# A minibinder for a bacterial pyridoxamine 5'-phosphate oxidase domain protein

The target is a bacterial pyridoxamine 5'-phosphate oxidase N-terminal domain-containing protein, and the sequence shown may cover just one domain of it.

Target sequence: MSAIDDVTKPIETTDGLRELYPQPTERAALKCLPSLDAHCRSFIALSPLVVVGTSTSEGADVSPRGDAPGFVQVLDDHTLMIPDRPGNNRIDTMSNLMANPQVGLLFMIPGVNETLRVNGMARVSTDQAHLERGAFNGRLPKTCMIVDVREAYLHCGKALIRSKLWDEKTKIERTRLPTLGEMVNDQTKDRSANPLTNEQANAWIEESYSKRLY

Starting minibinder, 93 residues: SIREAFAPDQERLKALLARMVAEGDTSASTMIVQMDYYARLGDEDGIRAMMRTLVYQIKALRKKTRGSRFEGGLAEMLRRVEEILEEDRRRRQ

Predicted starting complex, target first:
């Protein structure tokens, strides 16, 4: 039995939600665009980070993609391209797109509290023209995600204002968390046939970060 | 340094790209942003990576602008970027 089933005062209809929340202002409703205007394109060009949401009937996934600003390319006012970069070979985002092409994108710019949300349909491409556009440092990505933009809208900055996300004073010392190697070792060592030491795991991750970003 | 070697050609390339942006080219706009980003970071390895990336991007722009007034300038800038990268590679050996 999950904690969701313990909720005793759920809201289960949109009408029920509207008893608590008024309709959006006309301005808030109309800012959702069916394509990318010049401001959306400028926002994407300045963004070094996008969060990609995908789902199937079995569950949802969210993953970050990051690169120099403008790495998500605007091919036209309805089309984006996101080059794939080396990762851990889980490929969860791409696998979800095989079953459900719907995608949600959240663009963030360091220093800007507002965000841009772009929703649409995506395909995974190996077309040579796409791979060449996604090249970095003489290396082609294995794939590119091609996004057919269905809606785009700027989102207010309240979440990032409240969190003070871009304020230098909110940064923590990295040692407040164990290394990634240590945390993953703690999660896996009792189930692994060949567990790594913390030193081995840390060394592998350091090598990955220095040698396999692209 | 590769930063110093590229700096004058970087300004020429940005000027060419700015004229393309004035005519609505979004790829040229992105290239300008990326060049400014790497110029700010100052890392020699990052500037090399950006320049290798520019090779692909300029080639793509040349295909899109075949026959236009931008074709000659793009061809010249591609030659310069490749030349600077080759000279840099020779110096580091």
């Amino acid at each position: 039995m999950s904690a969701i089933d313990d909720v005793t005062k759920p809201i289960e209809t949109t009408d029920g939600l509207r008893e608590l929340y008024p309709q959006p202002t006309e301005r808030a409703a109309l800012k959702c665009l069916p394509s990318l205007d010049a401001h959306c394109r400028s926002f994407i060009a300045l963004s070094p980070l996008v969060v990609v949401g995908t789902s199937t009937s079995e569950g949802a996934d969210v993953s970050p993609r990051g690169d120099a600003p403008g790495f998500v390319q605007v091919l036209d006012d309805h089309t984006l391209m996101i080059p794939d970069r080396p990762g851990n070979n889980r490929i969860d985002t791409m696998s979800n797109l095989m079953a459900n092409p719907q995608v949600g994108l959240l663009f963030m710019i360091p220093g800007v509290n507002e965000t841009l949300r772009v929703n649409g349909m995506a395909r995974v491409s190996t077309d040579q023209a796409h791979l060449e556009r996604g090249a970095f440092n003489g290396r082609l990505p294995k794939t590119c995600m091609i996004v057919d933009v269905r809606e785009a809208y700027l989102h207010c900055g309240k979440a990032l204002i409240r969190s003070k996300l871009w304020d230098e004073k909110t940064k923590i010392e990295r040692t407040r968390l164990p290394t990634l190697g240590e945390m993953v070792n703690d999660q896996t060592k009792d189930r692994s046939a060949n567990p790594l030491t913390n030193e081995q795991a840390n060394a592998w991750i350091e090598e990955s970060y220095s040698k396999r970003l692209y | 340094s590769i930063r110093e070697a590229f700096a004058p050609d970087q300004e020429r390339l940005k000027a060419l790209l700015a004229r393309m942006v004035a005519e609505g080219d979004t790829s040229a706009s992105t290239m300008i942003v990326q060049m400014d980003y790497y110029a700010r970071l100052g890392d020699e390895d990052g500037i090399r990576a950006m320049m290798r990336t520019l090779v692909y991007q300029i080639k793509a722009l040349r295909k899109k602008t075949r026959g236009s007034r931008f074709e000659g300038g793009l061809a010249e800038m591609l030659r310069r970027v490749e030349e600077i990268l080759e000279e840099d590679r020779r110096r580091r050996q």

The site includes two target loops, Ala68 to Phe71 and Ala135 to Leu140, along with neighbouring helices and the strand residue Val74. The binder initially lays helix 2 against the first loop and helix 3 against the second. All structures and binding effects here are computed rather than measured.

Each design is made from the running best, initially the starting sequence, and its substitutions carry forward only if it ranks higher.

1. Does Val33Tyr reduce the binder's predicted affinity for the target? Yes, it seems to decrease. In helix 2, Val33 rests against the target's Leu46 and Pro69, whereas the tyrosine design has no reliably modelled binding position. A phenol ring may be too bulky for the space that valine fills.

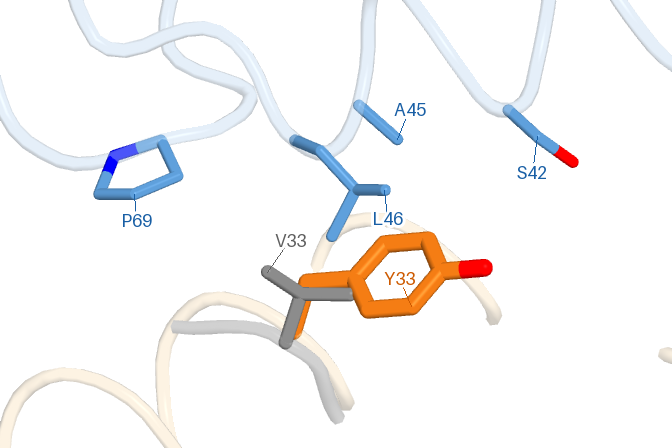
Val33Tyr, with the old side chain in gray, the new one in orange, and target residues Ser42, Ala45, Leu46 and Pro69 in blue. Throughout, dashed lines are the polar contacts of just the one model drawn; the text follows the consensus of the predictions, so the two can differ.

2. Following Tyr37Gln, how does the binder compare with the running best? It is predicted to bind worse. Tyr37, a turn further along helix 2, lies against the target's Ala68 and Pro69, and with glutamine the binder's placement becomes uncertain. Aromatic rings pack well on proline, and a flexible, polar amide is probably a poor replacement.

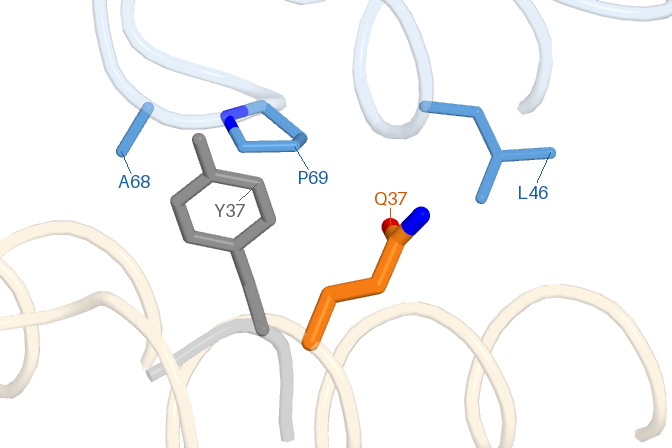
Tyr37Gln beside target residues Leu46, Ala68 and Pro69.

3. What does Val33Trp do to affinity for the target? It lowers it, according to the prediction. Valine's fit against target Leu46 and Pro69 again gives way to a complex that cannot be modelled with confidence. Crowding would account for both aromatic substitutions here, though there are no dependable new contacts to confirm it.

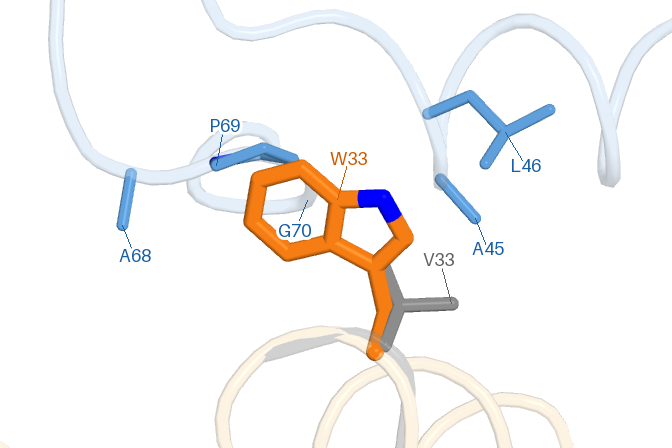
Val33Trp overlaid on the earlier design's pose, with target residues Ala45, Leu46, Ala68, Pro69 and Gly70.

4. Does Tyr37Trp hurt or help binding? It is predicted to help, and this design becomes the running best. Tryptophan keeps tyrosine's target partners, Ala68 and Pro69, and its broader ring may cover them more fully. The gain comes even though binder Thr26 loses a hydrogen bond to the backbone of target Val74.

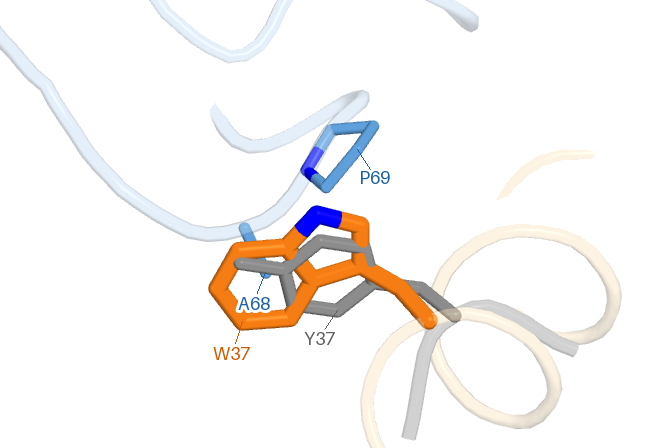
Tyr37Trp with the target's Ala68 and Pro69.

5. Does Ala60Phe reduce the computed affinity? No, it seems to increase, and the substitution is kept. Ala60, in helix 3, has no lasting contact with the target, but phenylalanine reaches target Arg133, while binder Tyr56 gains packing against target Glu132. Although arginine is charged, its long stem and flat tip offer a ring useful surface, which may explain the improvement.

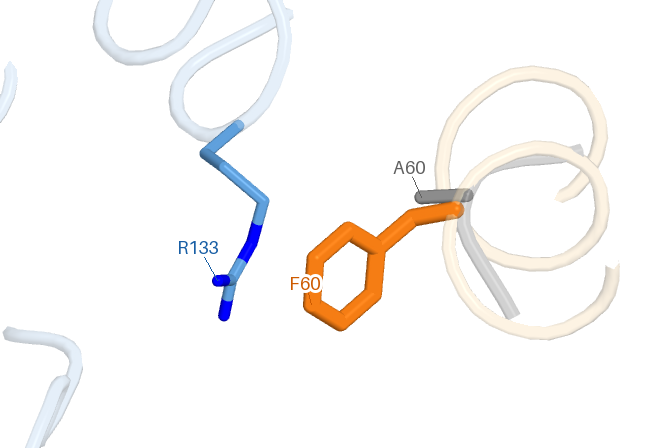
Ala60Phe beside target Arg133.

6. With Tyr38Trp, how does binding compare with that of the running best? It is expected to be comparable, so Tyr38 stays. Either ring at this helix 2 position touches both target loops, at Ala68 and Phe136. Tyrosine apparently spans the gap already, leaving little for a larger ring to add.

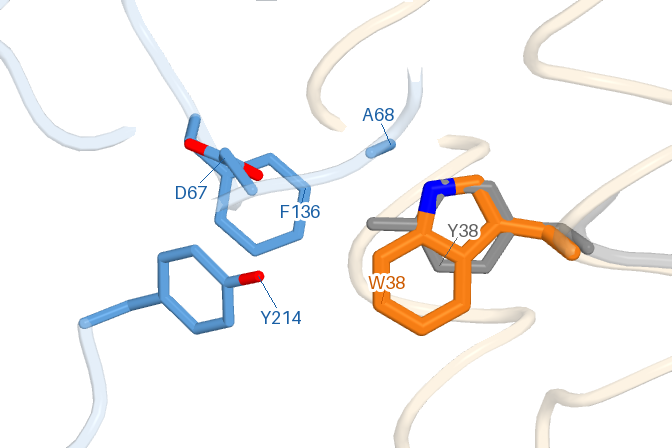
Tyr38Trp among target residues Asp67, Ala68, Phe136 and Tyr214.

7. What effect does Tyr38Val have on affinity? The modelled affinity falls. Tyrosine's packing on target Ala68 and Phe136 disappears, and valine finds no steady partner. Taken with the tryptophan result, this suggests that position 38 needs reach, which a short side chain cannot supply however hydrophobic it is.

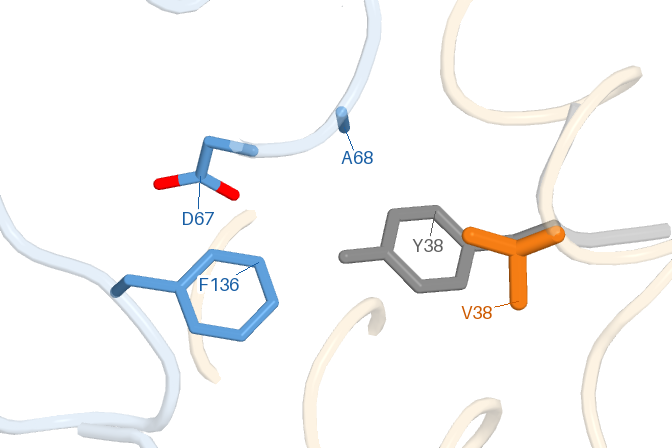
Tyr38Val with target residues Asp67, Ala68 and Phe136.

8. Is binding hurt or helped by Ser29Leu? It is helped, in the prediction, and leucine joins the running best. Ser29, in helix 2, makes no persistent target contact, whereas leucine settles against Ser42 and Ala45 on a target helix. These small residues plausibly leave room for a larger partner. Binder Thr26 also gains a hydrogen bond to target Arg41 and packing on Val74, so some of the benefit may be indirect.

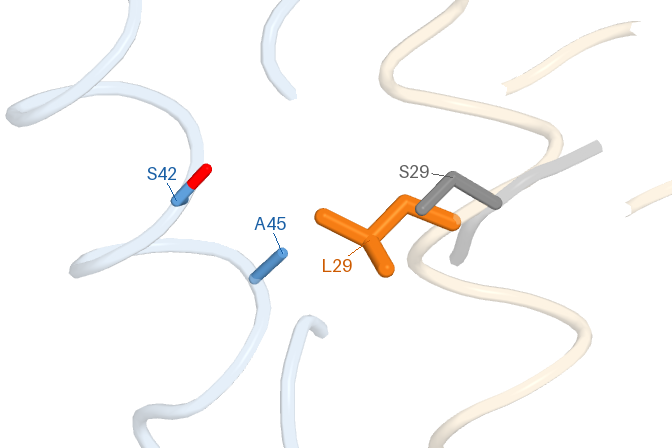
Ser29Leu beside the target's Ser42 and Ala45.

9. Does Trp37Leu reduce predicted affinity? Yes, it seems to drop sharply, and Trp37 stays. Tryptophan covers target Ala68 and Pro69, but leucine holds only Pro69. Binder Tyr38 also loses its contact with Ala68, and binder Thr26 its hydrogen bond to target Arg41. The broad ring may therefore help seat the whole of helix 2.

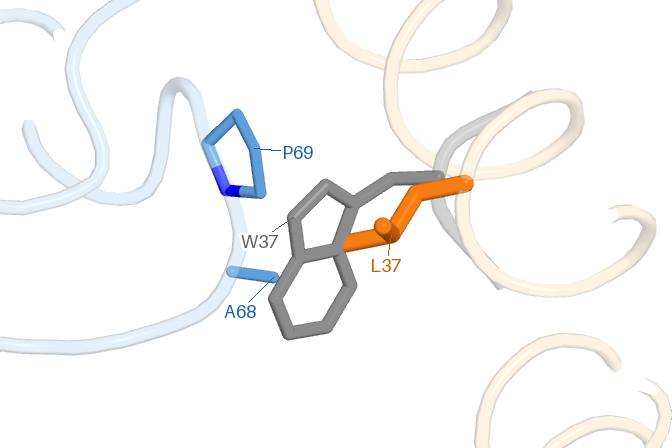
Trp37Leu with target residues Ala68 and Pro69.

10. After Leu29His, how does the binder measure up to the running best? It is predicted to bind comparably, so leucine is retained. Histidine keeps the contact with target Ser42 but gives up the one with Ala45. The position seems to tolerate a polar ring, though the contacts do not show why the loss costs so little.

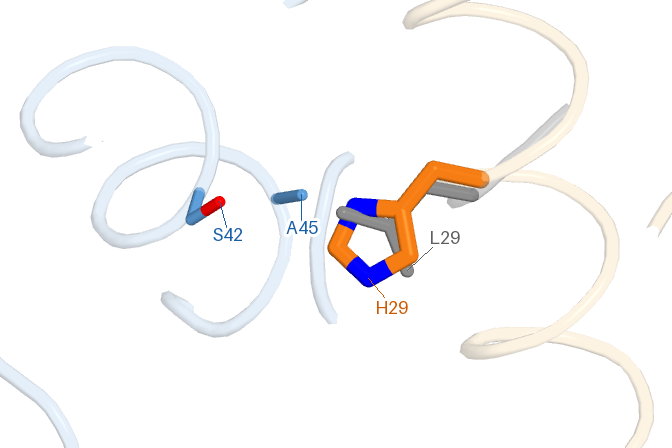
Leu29His next to target residues Ser42 and Ala45.

11. What does Ser27Asp/Leu29Tyr do to affinity? It raises the computed affinity, and both substitutions carry forward. At position 27 in helix 2, serine's hydrogen bond to target Arg133 becomes a salt bridge from aspartate. Tyr29 packs against target Ser42 and Ala45 as leucine does, while binder Gln34 loses a contact with target Ala68. Charge pairing, the larger ring or both could be responsible, since neither substitution is tested alone.

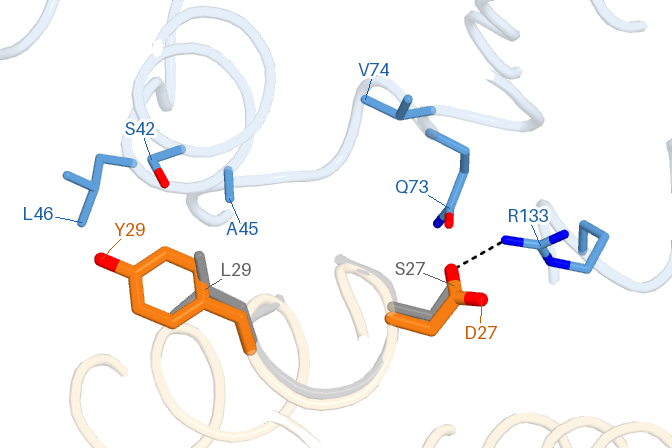
Ser27Asp/Leu29Tyr with target residues including Ser42, Ala45, Val74 and Arg133.

12. Does Val33Ala hurt or help the binder's hold on the target? It is expected to hurt. Valine sits against target Leu46 and Pro69, while alanine only grazes Ala45 and Leu46. With a smaller residue and two larger ones all faring worse, this looks like a closely fitted spot of about valine's size.

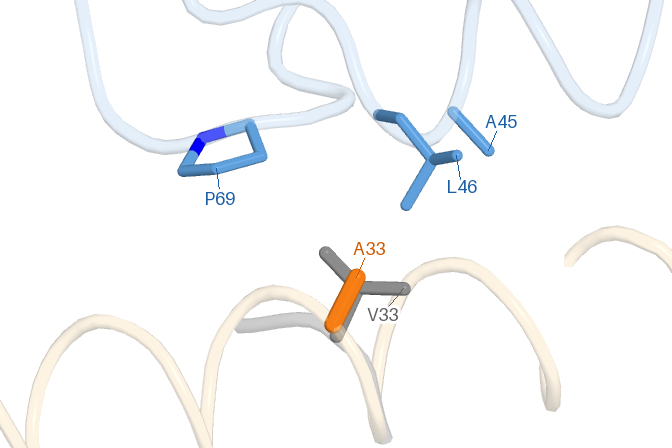
Val33Ala among target residues Ala45, Leu46 and Pro69.

13. Does Arg52Pro reduce the modelled affinity? Yes, it appears to decline. Arg52, in helix 3, both packs against and hydrogen-bonds to target Asn137, and proline keeps only the packing. Binder Thr53 gains a hydrogen bond to the backbone of target Ala135, but binder Tyr56 loses target Gly138 and Leu140. Beyond the missing bond, proline's tendency to distort helices may contribute.

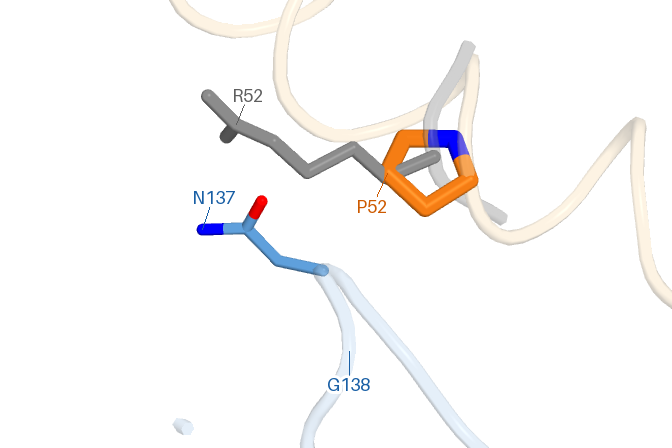
Arg52Pro beside target residues Asn137 and Gly138.

14. Following Arg69Glu, where does the binder stand against the running best? Its predicted binding is similar, and arginine stays. The binder's position 69 lies in a loop where neither residue steadily touches the target, which is probably why reversing the charge matters so little.

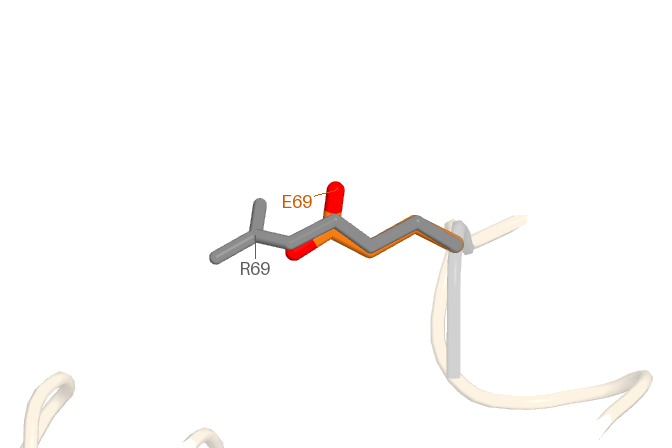
Arg69Glu in the binder, with no target residue near enough to draw.

15. What does Tyr56Phe do to affinity? It leaves the prediction about unchanged, so Tyr56 remains. Both rings pack from helix 3 against target Ala135, Gly138 and Leu140, and phenylalanine also touches Glu132. The ring seems to do the work here, with little help from the hydroxyl.

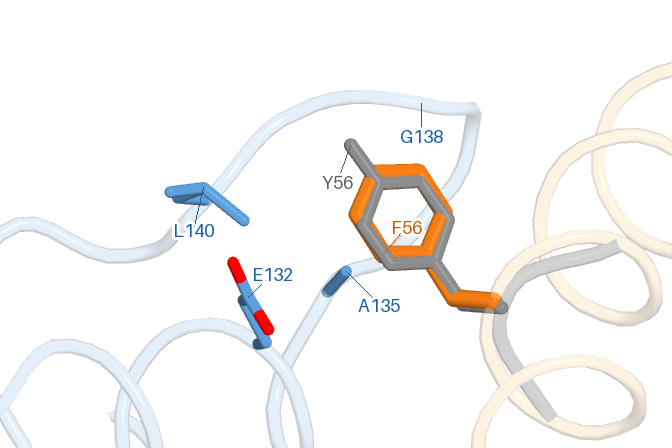
Tyr56Phe with target residues Glu132, Ala135, Gly138 and Leu140.

16. Does Met77Glu hurt or help binding? Neither, as computed, and the running best stands. Position 77 is in helix 4, and neither methionine nor glutamate engages the target consistently. The added charge presumably has no partner there to attract or repel.

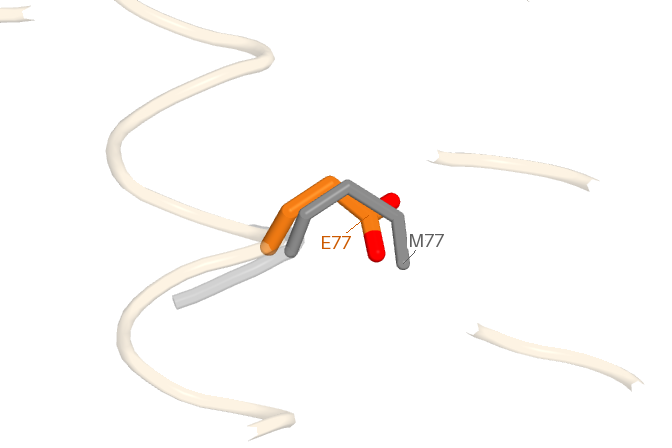
Met77Glu in the binder, with no target residue close enough to show.

17. Does Asp27Glu/Gln34Trp reduce predicted affinity? Yes, it seems to fall steeply, and neither substitution is kept. Asp27's salt bridge to target Arg133 is lost, with glutamate merely brushing Val74 and Arg133. Further along helix 2, Gln34's hydrogen bond to the backbone of target Pro69 is exchanged for tryptophan packing on Ala68. Binder Thr26 also loses its bond to target Arg41, and binder Val33 its contact with Pro69. The larger side chains may displace the helix, but their separate effects are unknown.

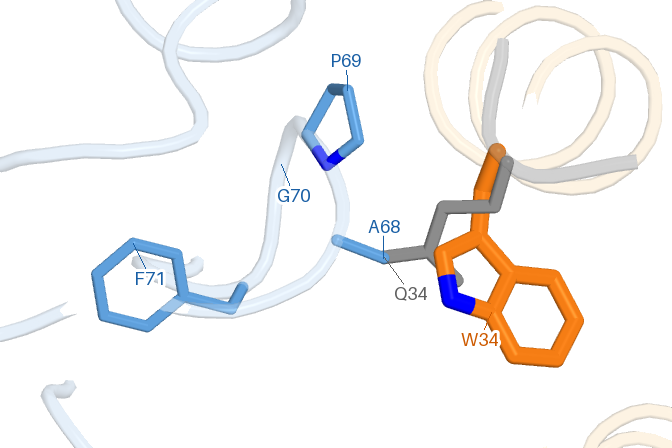
Gln34Trp with target residues Ala68, Pro69, Gly70 and Phe71.

The best design overall is design 11, which carries Ser27Asp/Ser29Tyr/Tyr37Trp/Ala60Phe relative to the starting sequence and is predicted to bind far better than it.

Final sequence: SIREAFAPDQERLKALLARMVAEGDTDAYTMIVQMDWYARLGDEDGIRAMMRTLVYQIKFLRKKTRGSRFEGGLAEMLRRVEEILEEDRRRRQ

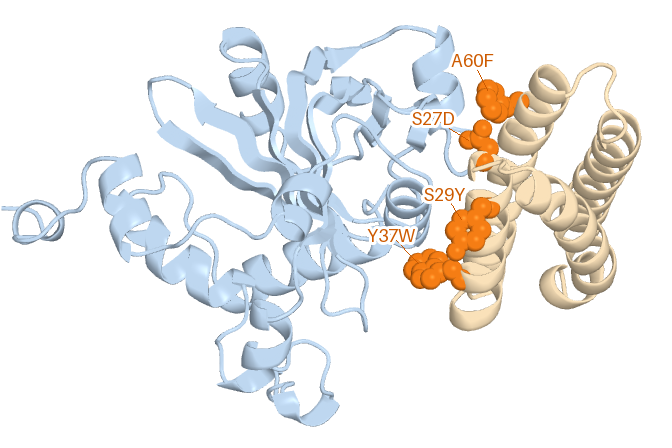
The whole final complex, with the target in pale blue, the binder in pale orange, and side chains that differ from the start as orange spheres.

On binder helix 2, the predictions favor close packing around the target's Ala68 and Pro69: a compact valine at 33, a broad tryptophan at 37, and tyrosine or tryptophan at 38. Position 29 does well with a side chain large enough to reach the target helix at Ser42. The best design pairs tyrosine there with an aspartate at 27 facing target Arg133, and has hydrogen bonds from Thr26 to target Arg41 and from Gln34 to the backbone of target Pro69.

On helix 3, they favor phenylalanine at 60 against target Arg133, and accept either tyrosine or phenylalanine at 56. Binder Arg52 and Thr53 supply hydrogen bonds to target Asn137.

The predictions argue against large aromatics or alanine at 33, smaller nonaromatic residues at 37 or 38, proline at 52, and glutamate at 27 combined with tryptophan at 34. Glutamate at binder positions 69 or 77, off the interface, brings no expected gain in binding.